# Fitting a nanobody to bacterial hemerythrin

A methionine lies at the heart of this site on bacterial hemerythrin, on a helix rich in methionines, just past a small glycine loop. Our binder is a nanobody. Every structure and binding outcome here is a computer prediction, never a laboratory measurement.

Target: MTPTELLKQEHRSIEEMLQVMEAVCKKLESGEQVSTDDLNNIVEFIKVFADKAHHGKEEDLLFVAMVDAGIPKEGGPVGMMLMEHDMGRNFVKGMGEAIQEYSSGNKEAATKIIENARNYASLLSNHIYKEDNILYPMADMHLSEDKQNELLGEFNIVQSEKIGNETYTRLLDTLNELKEKYLS

Starting nanobody: EVQLQASGGGLVQAGGSLRLSCAASGSIDDIDSVAWYRQSPGKERELVAKSLNGFTKYADSVKGRFTISNDAAKNTVDLQMNSLKPEDTAVYYCNAESWKIVEDRGSFDGVWGQGTQVTVSS

Structure prediction before any mutation:
């Protein structure tokens, strides 16, 4: 298994959460009440699984190796992906803030939850597609087998030490529970 | 095959405004991301503003003062610069990036325009 194959597996889980987010947005649009616990669990998955773990491995490890191997950063593909990560973080921040207002009784905050969640999903879907089909093949082509093995070892350390294996597993379990509740 | 040309620079007093324009030789509607960068003497080129997929991001130093926009009728990407400061003095460059994905094959294309000088006097 290569570093990019591991990251692609995580993309599949992130894409499932994006589907859950859209289903939640539809319920909010219809005026249905959505569990505050579910909303907070969605945001936790995004902040920890998608951002701290997944984007952290990219930003601190994979993208650094790609730039060292000659793939352009500013005005190039790595810089664009980093910018999209930052824009995604802003939508998640907006989502979290709107969820707090919604939980406090301001039901009009549902509009802000929907806007931020849909903007995040749109950005991330396109982002993942570009990584799967363009950026990760660039990495596979430019990085030696020895460098890829080194990166995979470092990815495992991020998962076991920075995130925690129990937390990583719990987040995937949470995703499965939310899928069962919101997706048919 | 897209070529970019930046224009609209010049000398302006602090507190003033300028509008930079980046003309494209191809349609800017086919471009995934457009951006403005700047480079001051002795410094690295830095991002000023970027527009991608209808979303915009600004460097903290220009947020609230600068606005990036597309003008499809003129085929330009514009940067409106208000409340200019001497620290904004730089050569400004536009950049366009596009991704092409056909089946399981894709490519990334990045294009830079020639720069336009902005000088903000105190």
């Amino acid at each position: 298994m290569t570093p990019t194959e591991l990251l692609k597996q995580e993309h599949r889980s992130i894409e499932e959460m994006l589907q859950v987010m859209e289903a939640v947005c539809k319920k909010l649009e219809s005026g249905e009440q959505v569990s505050t616990d579910d909303l907070n669990n969605i945001v936790e998955f995004i902040k920890v699984f998608a951002d701290k773990a997944h984007h952290g491995k990219e930003e601190d490890l994979l993208f650094v190796a790609m730039v060292d191997a000659g793939i352009p950063k500013e005005g190039g593909p790595v810089g664009m992906m980093l910018m999209e990560h930052d824009m995604g973080r802003n939508f998640v921040k907006g989502m979290g803030e709107a969820i707090q207002e919604y939980s406090s009784g301001n039901k009009e905050a549902a509009t802000k939850i929907i806007e931020n969640a849909r903007n995040y999903a749109s950005l991330l879907s396109n982002h993942i597609y570009k990584e799967d089909n363009i950026l990760y093949p660039m990495a596979d082509m430019h990085l030696s087998e020895d460098k890829q093995n080194e990166l995979l070892g470092e990815f495992n350390i991020v998962q076991s030490e920075k995130i925690g294996n129990e937390t990583y597993t719990r987040l995937l379990d949470t995703l499965n529970e939310l899928k069962e509740k919101y997706l048919s | 095959e897209v070529q970019l040309q930046a224009s609209g620079g010049g000398l302006v007093q602090a507190g003033g405004s300028l509008r930079l324009s980046c003309a494209a030789s191809g349609s800017i509607d086919d471009i995934d991301s457009v951006a403005w960068y700047r480079q001051s003497p002795g410094k690295e080129r830095e991002l000023v503003a970027k527009s991608l997929n209808g979303f915009t991001k600004y460097a903290d130093s220009v947020k609230g003062r600068f606005t990036i926009s597309n003008d499809a009728a003129k085929n330009t990407v514009d940067l409106q610069m208000n409340s200019l400061k001497p620290e904004d003095t730089a050569v400004y460059y536009c950049n366009a990036e596009s991704w092409k994905i056909v089946e399981d094959r894709g490519s990334f294309d990045g294009v830079w325009g020639q720069g336009t000088q902005v000088t903000v006097s105190s």

That methionine is the target's Met80. Numbering runs sequentially along each chain, with no antibody scheme. Each step alters the incumbent, the best design so far. Changed residues are always the binder's, and the residues they touch are the target's.

## The edges and centre of the interface

Problem: Lys57 in CDR2 lies against Met83 and Met87 and forms a salt bridge with Asp86. In CDR3, Asn95 grazes Gly75, while Ile101 touches Tyr129, Asn133 and Ile134. Does K57R+N95E+I101L weaken or strengthen binding?

Solution: Neither; predicted binding is steady, and the starting design stays. The pose shifts, Arg57 pairs with both Glu74 and Asp86, and Glu95 meets Gly75, but Leu101 has no lasting contact. Gains and losses may cancel.

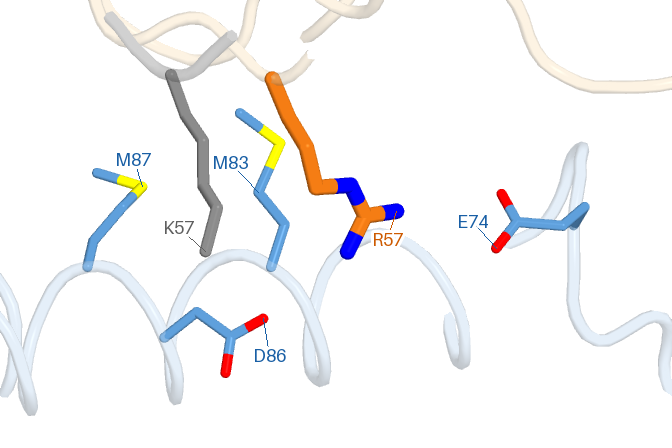
K57R near target Glu74, Met83, Asp86 and Met87, with the old side chain gray, the new one orange and the target blue. Dashes in these pictures mark polar contacts in a single prediction; the description keeps to bonds found in a majority of the models.

Problem: Asn53 in CDR2 brushes Asn126, while Glu103 and Asp104 in CDR3 have no stable partners. Does N53L+E103K+D104Q reduce binding?

Solution: Yes, predicted binding falls sharply, and no reliable complex emerges. The old contacts do not explain this; altered charge or loop shape might.

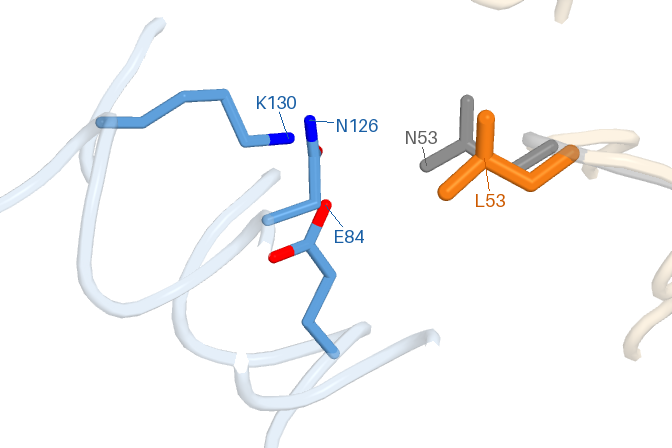
N53L, overlaid on the earlier pose, near target Glu84, Asn126 and Lys130.

Problem: Lys100 in CDR3 only skims Ile134. Compared with the incumbent, does K100F improve binding?

Solution: No, predicted binding is on a par. Phe100 also just skims Ile134, so its ring probably has little surface to bury.

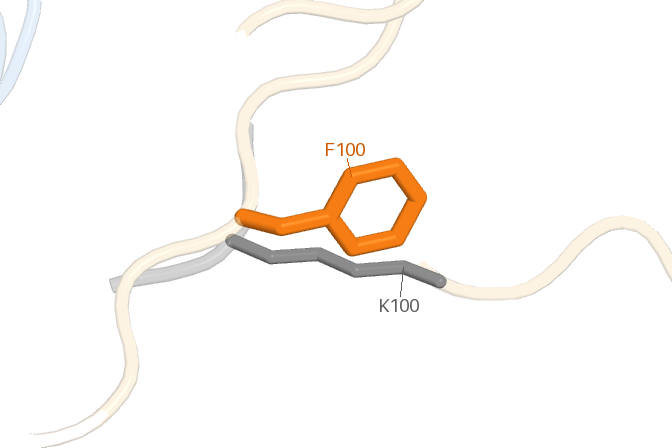
K100F, with no target residue close enough to draw.

Problem: In CDR3, Glu97 touches Gly75 and Met80 and hydrogen-bonds to the Gly76 backbone. Trp99 nestles among Pro77, Met80, Met81, Lys130 and Ile134. How does E97H+W99N affect affinity?

Solution: Predicted affinity drops steeply, with no credible pose. Small, polar asparagine is unlikely to replace a broad ring on this oily patch, though losing the glutamate may matter too.

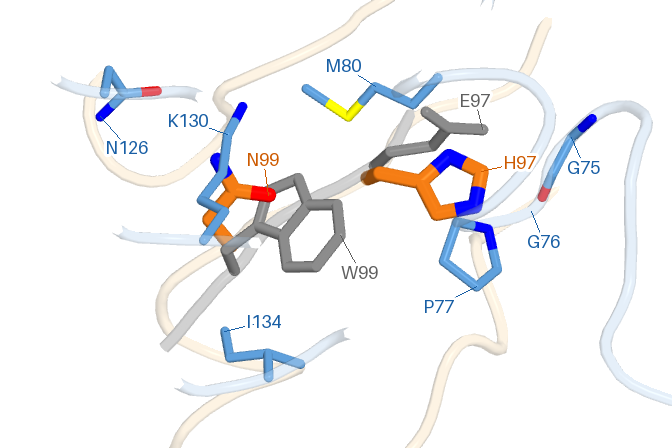
E97H+W99N, overlaid on the earlier pose, near target Gly76, Pro77, Met80 and Ile134.

## The methionine helix and its neighbours

Problem: Phe55 in CDR2 rests on Met87, Phe91 and Asn119, and Lys57 still touches Met83, Asp86 and Met87. Does F55P+K57T make the nanobody bind better?

Solution: No, it is predicted to bind worse. Pro55 touches Phe91 and Leu123, and Thr57 keeps only Met87. The lost aromatic ring, the lost salt bridge or proline's backbone constraint could each contribute.

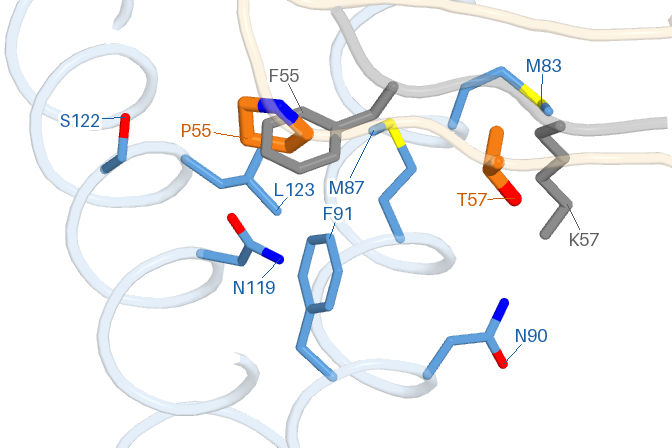
F55P+K57T near target Met83, Met87, Phe91 and Leu123.

Problem: Lys57 pairs with Asp86, and Glu97 holds the Gly76 backbone. Does K57R+E97W weaken or strengthen binding?

Solution: It weakens predicted binding. Arg57 keeps the salt bridge. Trp97 covers Gly76, Pro77 and Met80 but lacks the hydrogen bond, and binder Trp99 loses Met80. Since K57R appeared in a neutral step, the bulky tryptophan is the likelier cause.

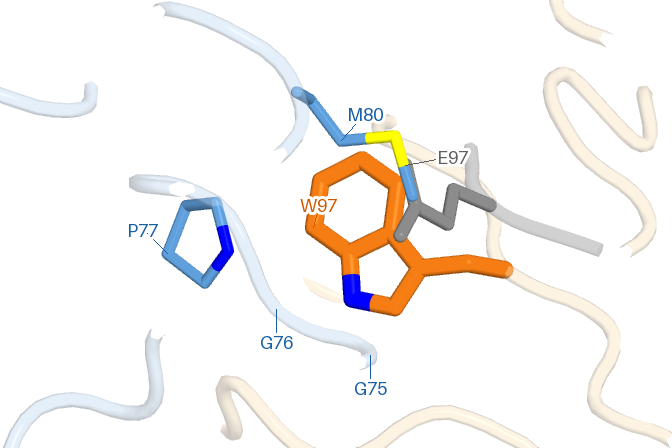
E97W near target Gly75, Gly76, Pro77 and Met80.

Problem: Return to Phe55, on Met87, Phe91 and Asn119. Does F55H reduce binding?

Solution: No, it increases predicted binding and becomes the incumbent. His55 keeps Met87 and Phe91. Elsewhere, binder Phe108 reaches Met80, and binder Tyr37 hydrogen-bonds to the Gly75 backbone, although that bond also appears in steps without a gain. A more polar ring may suit this edge of the site.

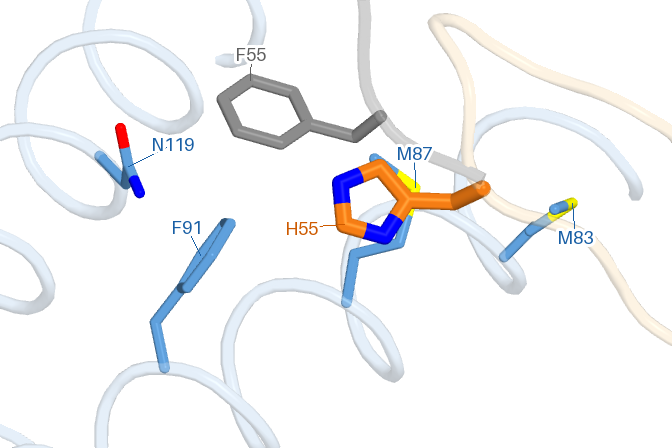
F55H near target Met83, Met87, Phe91 and Asn119.

Problem: Ser33 in CDR1 lightly touches Met80, as Glu103 does Tyr129. Does S33R+E103G improve on the incumbent?

Solution: No, predicted binding declines severely, leaving no trustworthy pose. Arginine may crowd Met80, or glycine may loosen CDR3. Both steps that remove Glu103 lose the pose, but neither isolates it.

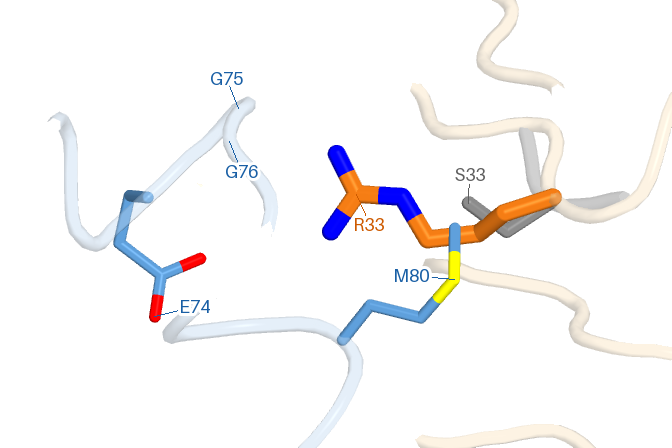
S33R near target Glu74, Gly75, Gly76 and Met80.

Problem: Leu52 in CDR2 spans Met80, Met83, Glu84 and Met87. His55 touches Met87 and Phe91, and Ile101 touches Tyr129. What does L52K+H55F+I101W do to affinity?

Solution: Predicted affinity decreases greatly. Lys52 forms a salt bridge with Glu84, but leaves Met80 and sits near the like-charged Lys130. Phe55 undoes the earlier gain, and Trp101 finds no steady partner. All three may contribute.

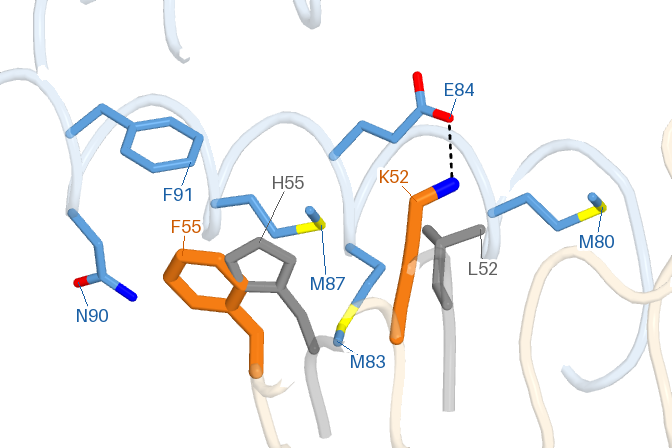
L52K+H55F near target Met80, Glu84, Met87 and Phe91.

## Around the glycine loop

Problem: Ser107 in CDR3 just grazes Ile134. Does S107V make the nanobody bind better?

Solution: No, predicted binding is worse. Val107 is no more engaged, and neighbouring binder Phe108 loses Met80. The branched side chain may disturb the shape of CDR3.

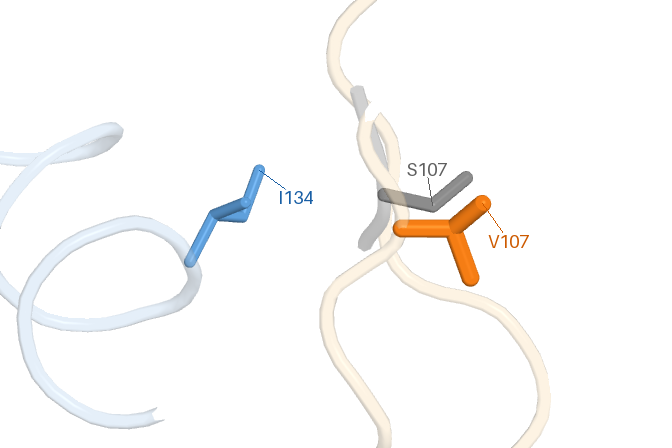
S107V near target Ile134.

Problem: His55 sits on Met87 and Phe91, while Gly110 in CDR3 makes no lasting contact. Does H55Y+G110S weaken or strengthen binding?

Solution: It strengthens predicted binding, and both changes carry forward. Tyr55 keeps the same partners, and Ser110 hydrogen-bonds to the Gly75 backbone. Glycine leaves its backbone accessible, which plausibly suits a small hydroxyl, though neither change is tested alone.

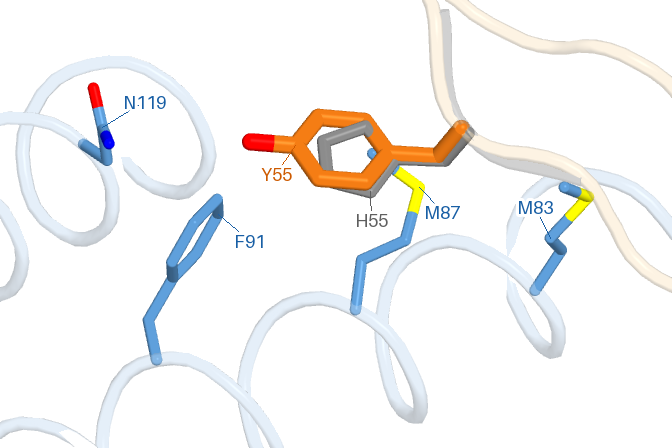
H55Y near target Met83, Met87, Phe91 and Asn119.

Problem: Thr56 in CDR2 brushes Met83, and Phe108 covers Gly76, Pro77 and Met80. Does T56V+F108V reduce binding?

Solution: Yes, predicted binding is much reduced. Val56 still brushes Met83, but Val108 loses all those partners and only skims Ile134. Valine is probably too short to replace the ring.

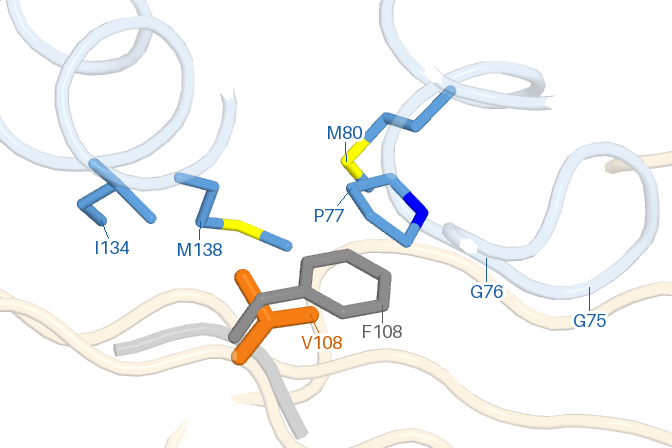
F108V near target Gly76, Pro77, Met80 and Ile134.

Problem: Leu52 spans Met80, Met83, Glu84 and Met87, Lys57 now touches only Met83, and Asn95 grazes Gly75. Does L52F+K57G+N95I improve on the incumbent?

Solution: No, predicted binding declines steeply. The pose moves: Phe52 trades Met80 and Met83 for Leu123, and Gly57 makes little contact. Ile95 meets Gly75 and Met80, but binder Glu97 loses its Gly76 hydrogen bond. The added bulk may unseat the nanobody.

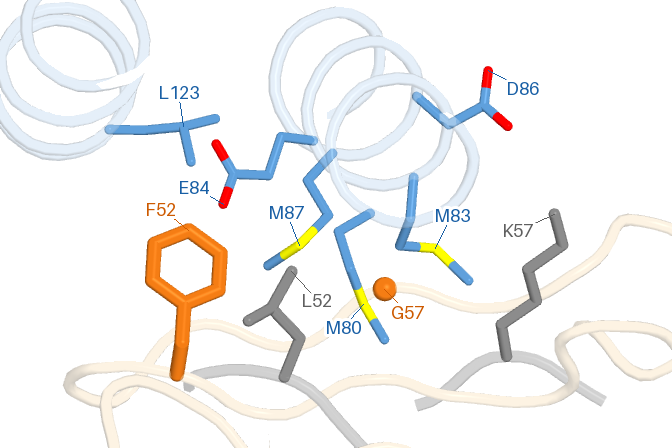
L52F+K57G near target Met80, Met83, Met87 and Leu123.

## CDR3 beside Ile134

Problem: Thr56 brushes Met83. In CDR3, Arg105 has no stable partner, and Gly106 skims Asn133 and Ile134. How does T56L+R105N+G106Y affect affinity?

Solution: Predicted affinity decreases. Tyr106 hydrogen-bonds to Tyr129 and presses on Asn133 and Ile134, while binder Ile101 loses Ile134. Leu56 and Asn105 add no contacts. The new ring may displace existing packing.

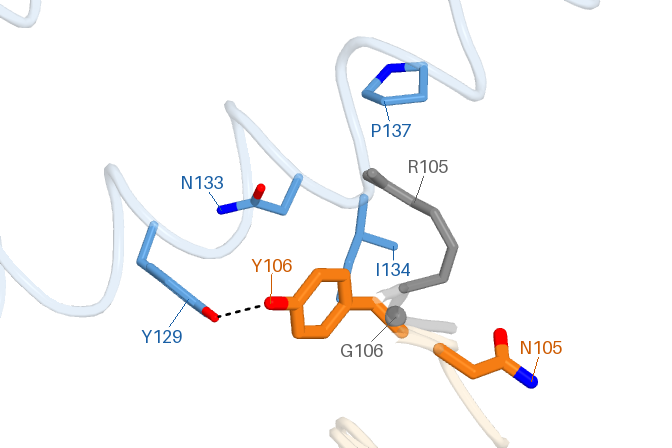
R105N+G106Y near target Tyr129, Asn133, Ile134 and Pro137.

Problem: Arg105 still holds nothing on the target. Does R105L make the nanobody bind better?

Solution: No, predicted binding stays about the same. Leu105 is equally unengaged, suggesting that this position needs no positive charge.

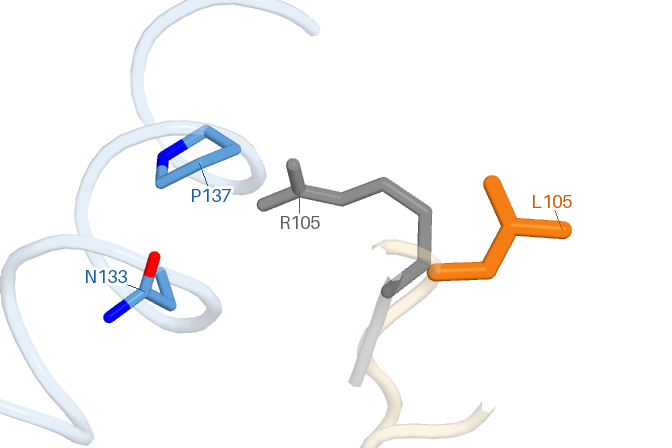
R105L near target Asn133 and Pro137.

Problem: Thr56 lightly touches Met83, and Gly106 skims Asn133 and Ile134. Does T56V+G106N weaken or strengthen binding?

Solution: Neither; predicted binding holds, and the incumbent stays. Asn106 gains Ile134 as binder Ile101 loses it, perhaps an even trade. Val56 appears tolerated, pointing to F108V as the cause of the earlier large drop.

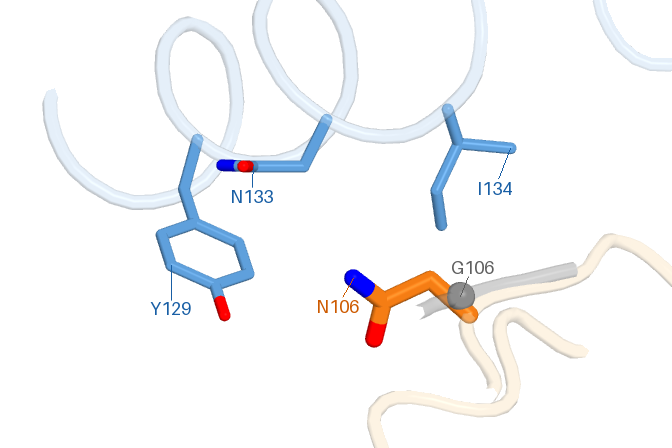
G106N near target Tyr129, Asn133 and Ile134.

Problem: Val34 in CDR1 has no steady contact, Lys100 skims Ile134, and Phe108 covers Gly76, Pro77 and Met80. Does V34M+K100I+F108Y reduce binding?

Solution: No, it increases predicted binding, and all three changes are kept. Tyr108 retains Gly76 and Pro77, trades Met80 for Met138 and hydrogen-bonds to the Gly75 backbone. Met34 and Ile100 add no contacts. The hydroxyl is an appealing explanation, but is not isolated.

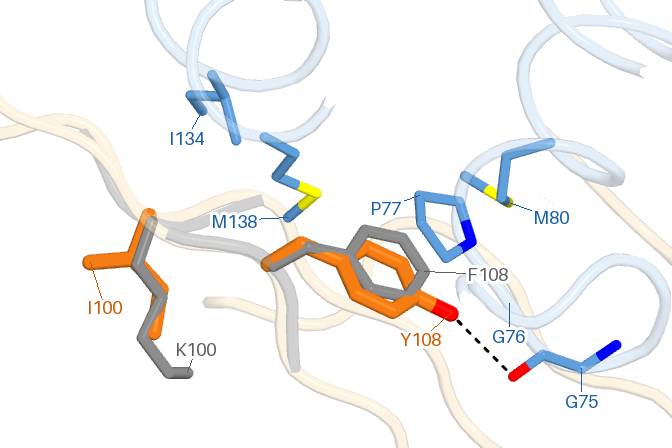
K100I+F108Y near target Gly75, Gly76, Pro77 and Met138.

## What the target wants

The best design carries V34M+F55Y+K100I+F108Y+G110S. It is predicted to bind far better than the start, with a confidently modelled interface.

Final nanobody: EVQLQASGGGLVQAGGSLRLSCAASGSIDDIDSMAWYRQSPGKERELVAKSLNGYTKYADSVKGRFTISNDAAKNTVDLQMNSLKPEDTAVYYCNAESWIIVEDRGSYDSVWGQGTQVTVSS

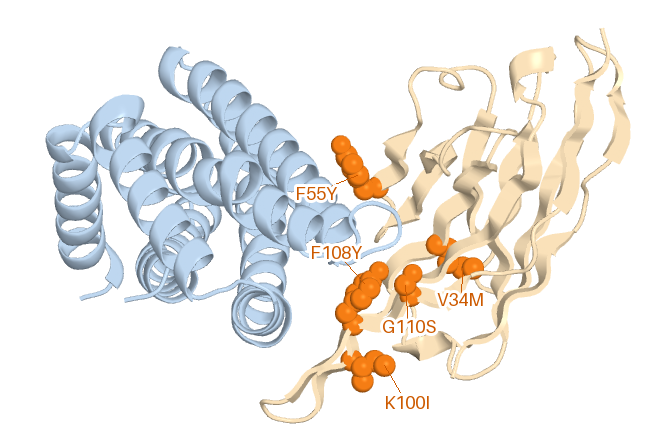
The final complex, with the target pale blue, the binder pale orange and side chains that differ from the start as orange spheres.

At the target's glycine loop, the predictions favor hydrogen bonds to the backbone. Binder Tyr37, Tyr108 and Ser110 all reach Gly75, while Glu97 holds Gly76. Beside the loop they favor broad rings: binder Trp99 over target Pro77, Met80, Met81 and Ile134, and an aromatic at binder position 108, with Ile101 against target Tyr129 and Ile134.

Along the methionine helix, they favor keeping binder Leu52, a ring with a polar group at position 55 against target Met87, and a long side chain at 57 against target Met83. A salt bridge to target Asp86 appears dispensable. Binder positions 100 and 105 seem tolerant.

The predictions discourage shrinking binder residues 99 or 108, adding bulk at 52 or 97, putting charge at 52, and placing valine at 107. Most of these warnings come from combined changes, so they remain inferences. Binder Glu103 also seems safer left alone, despite touching so little.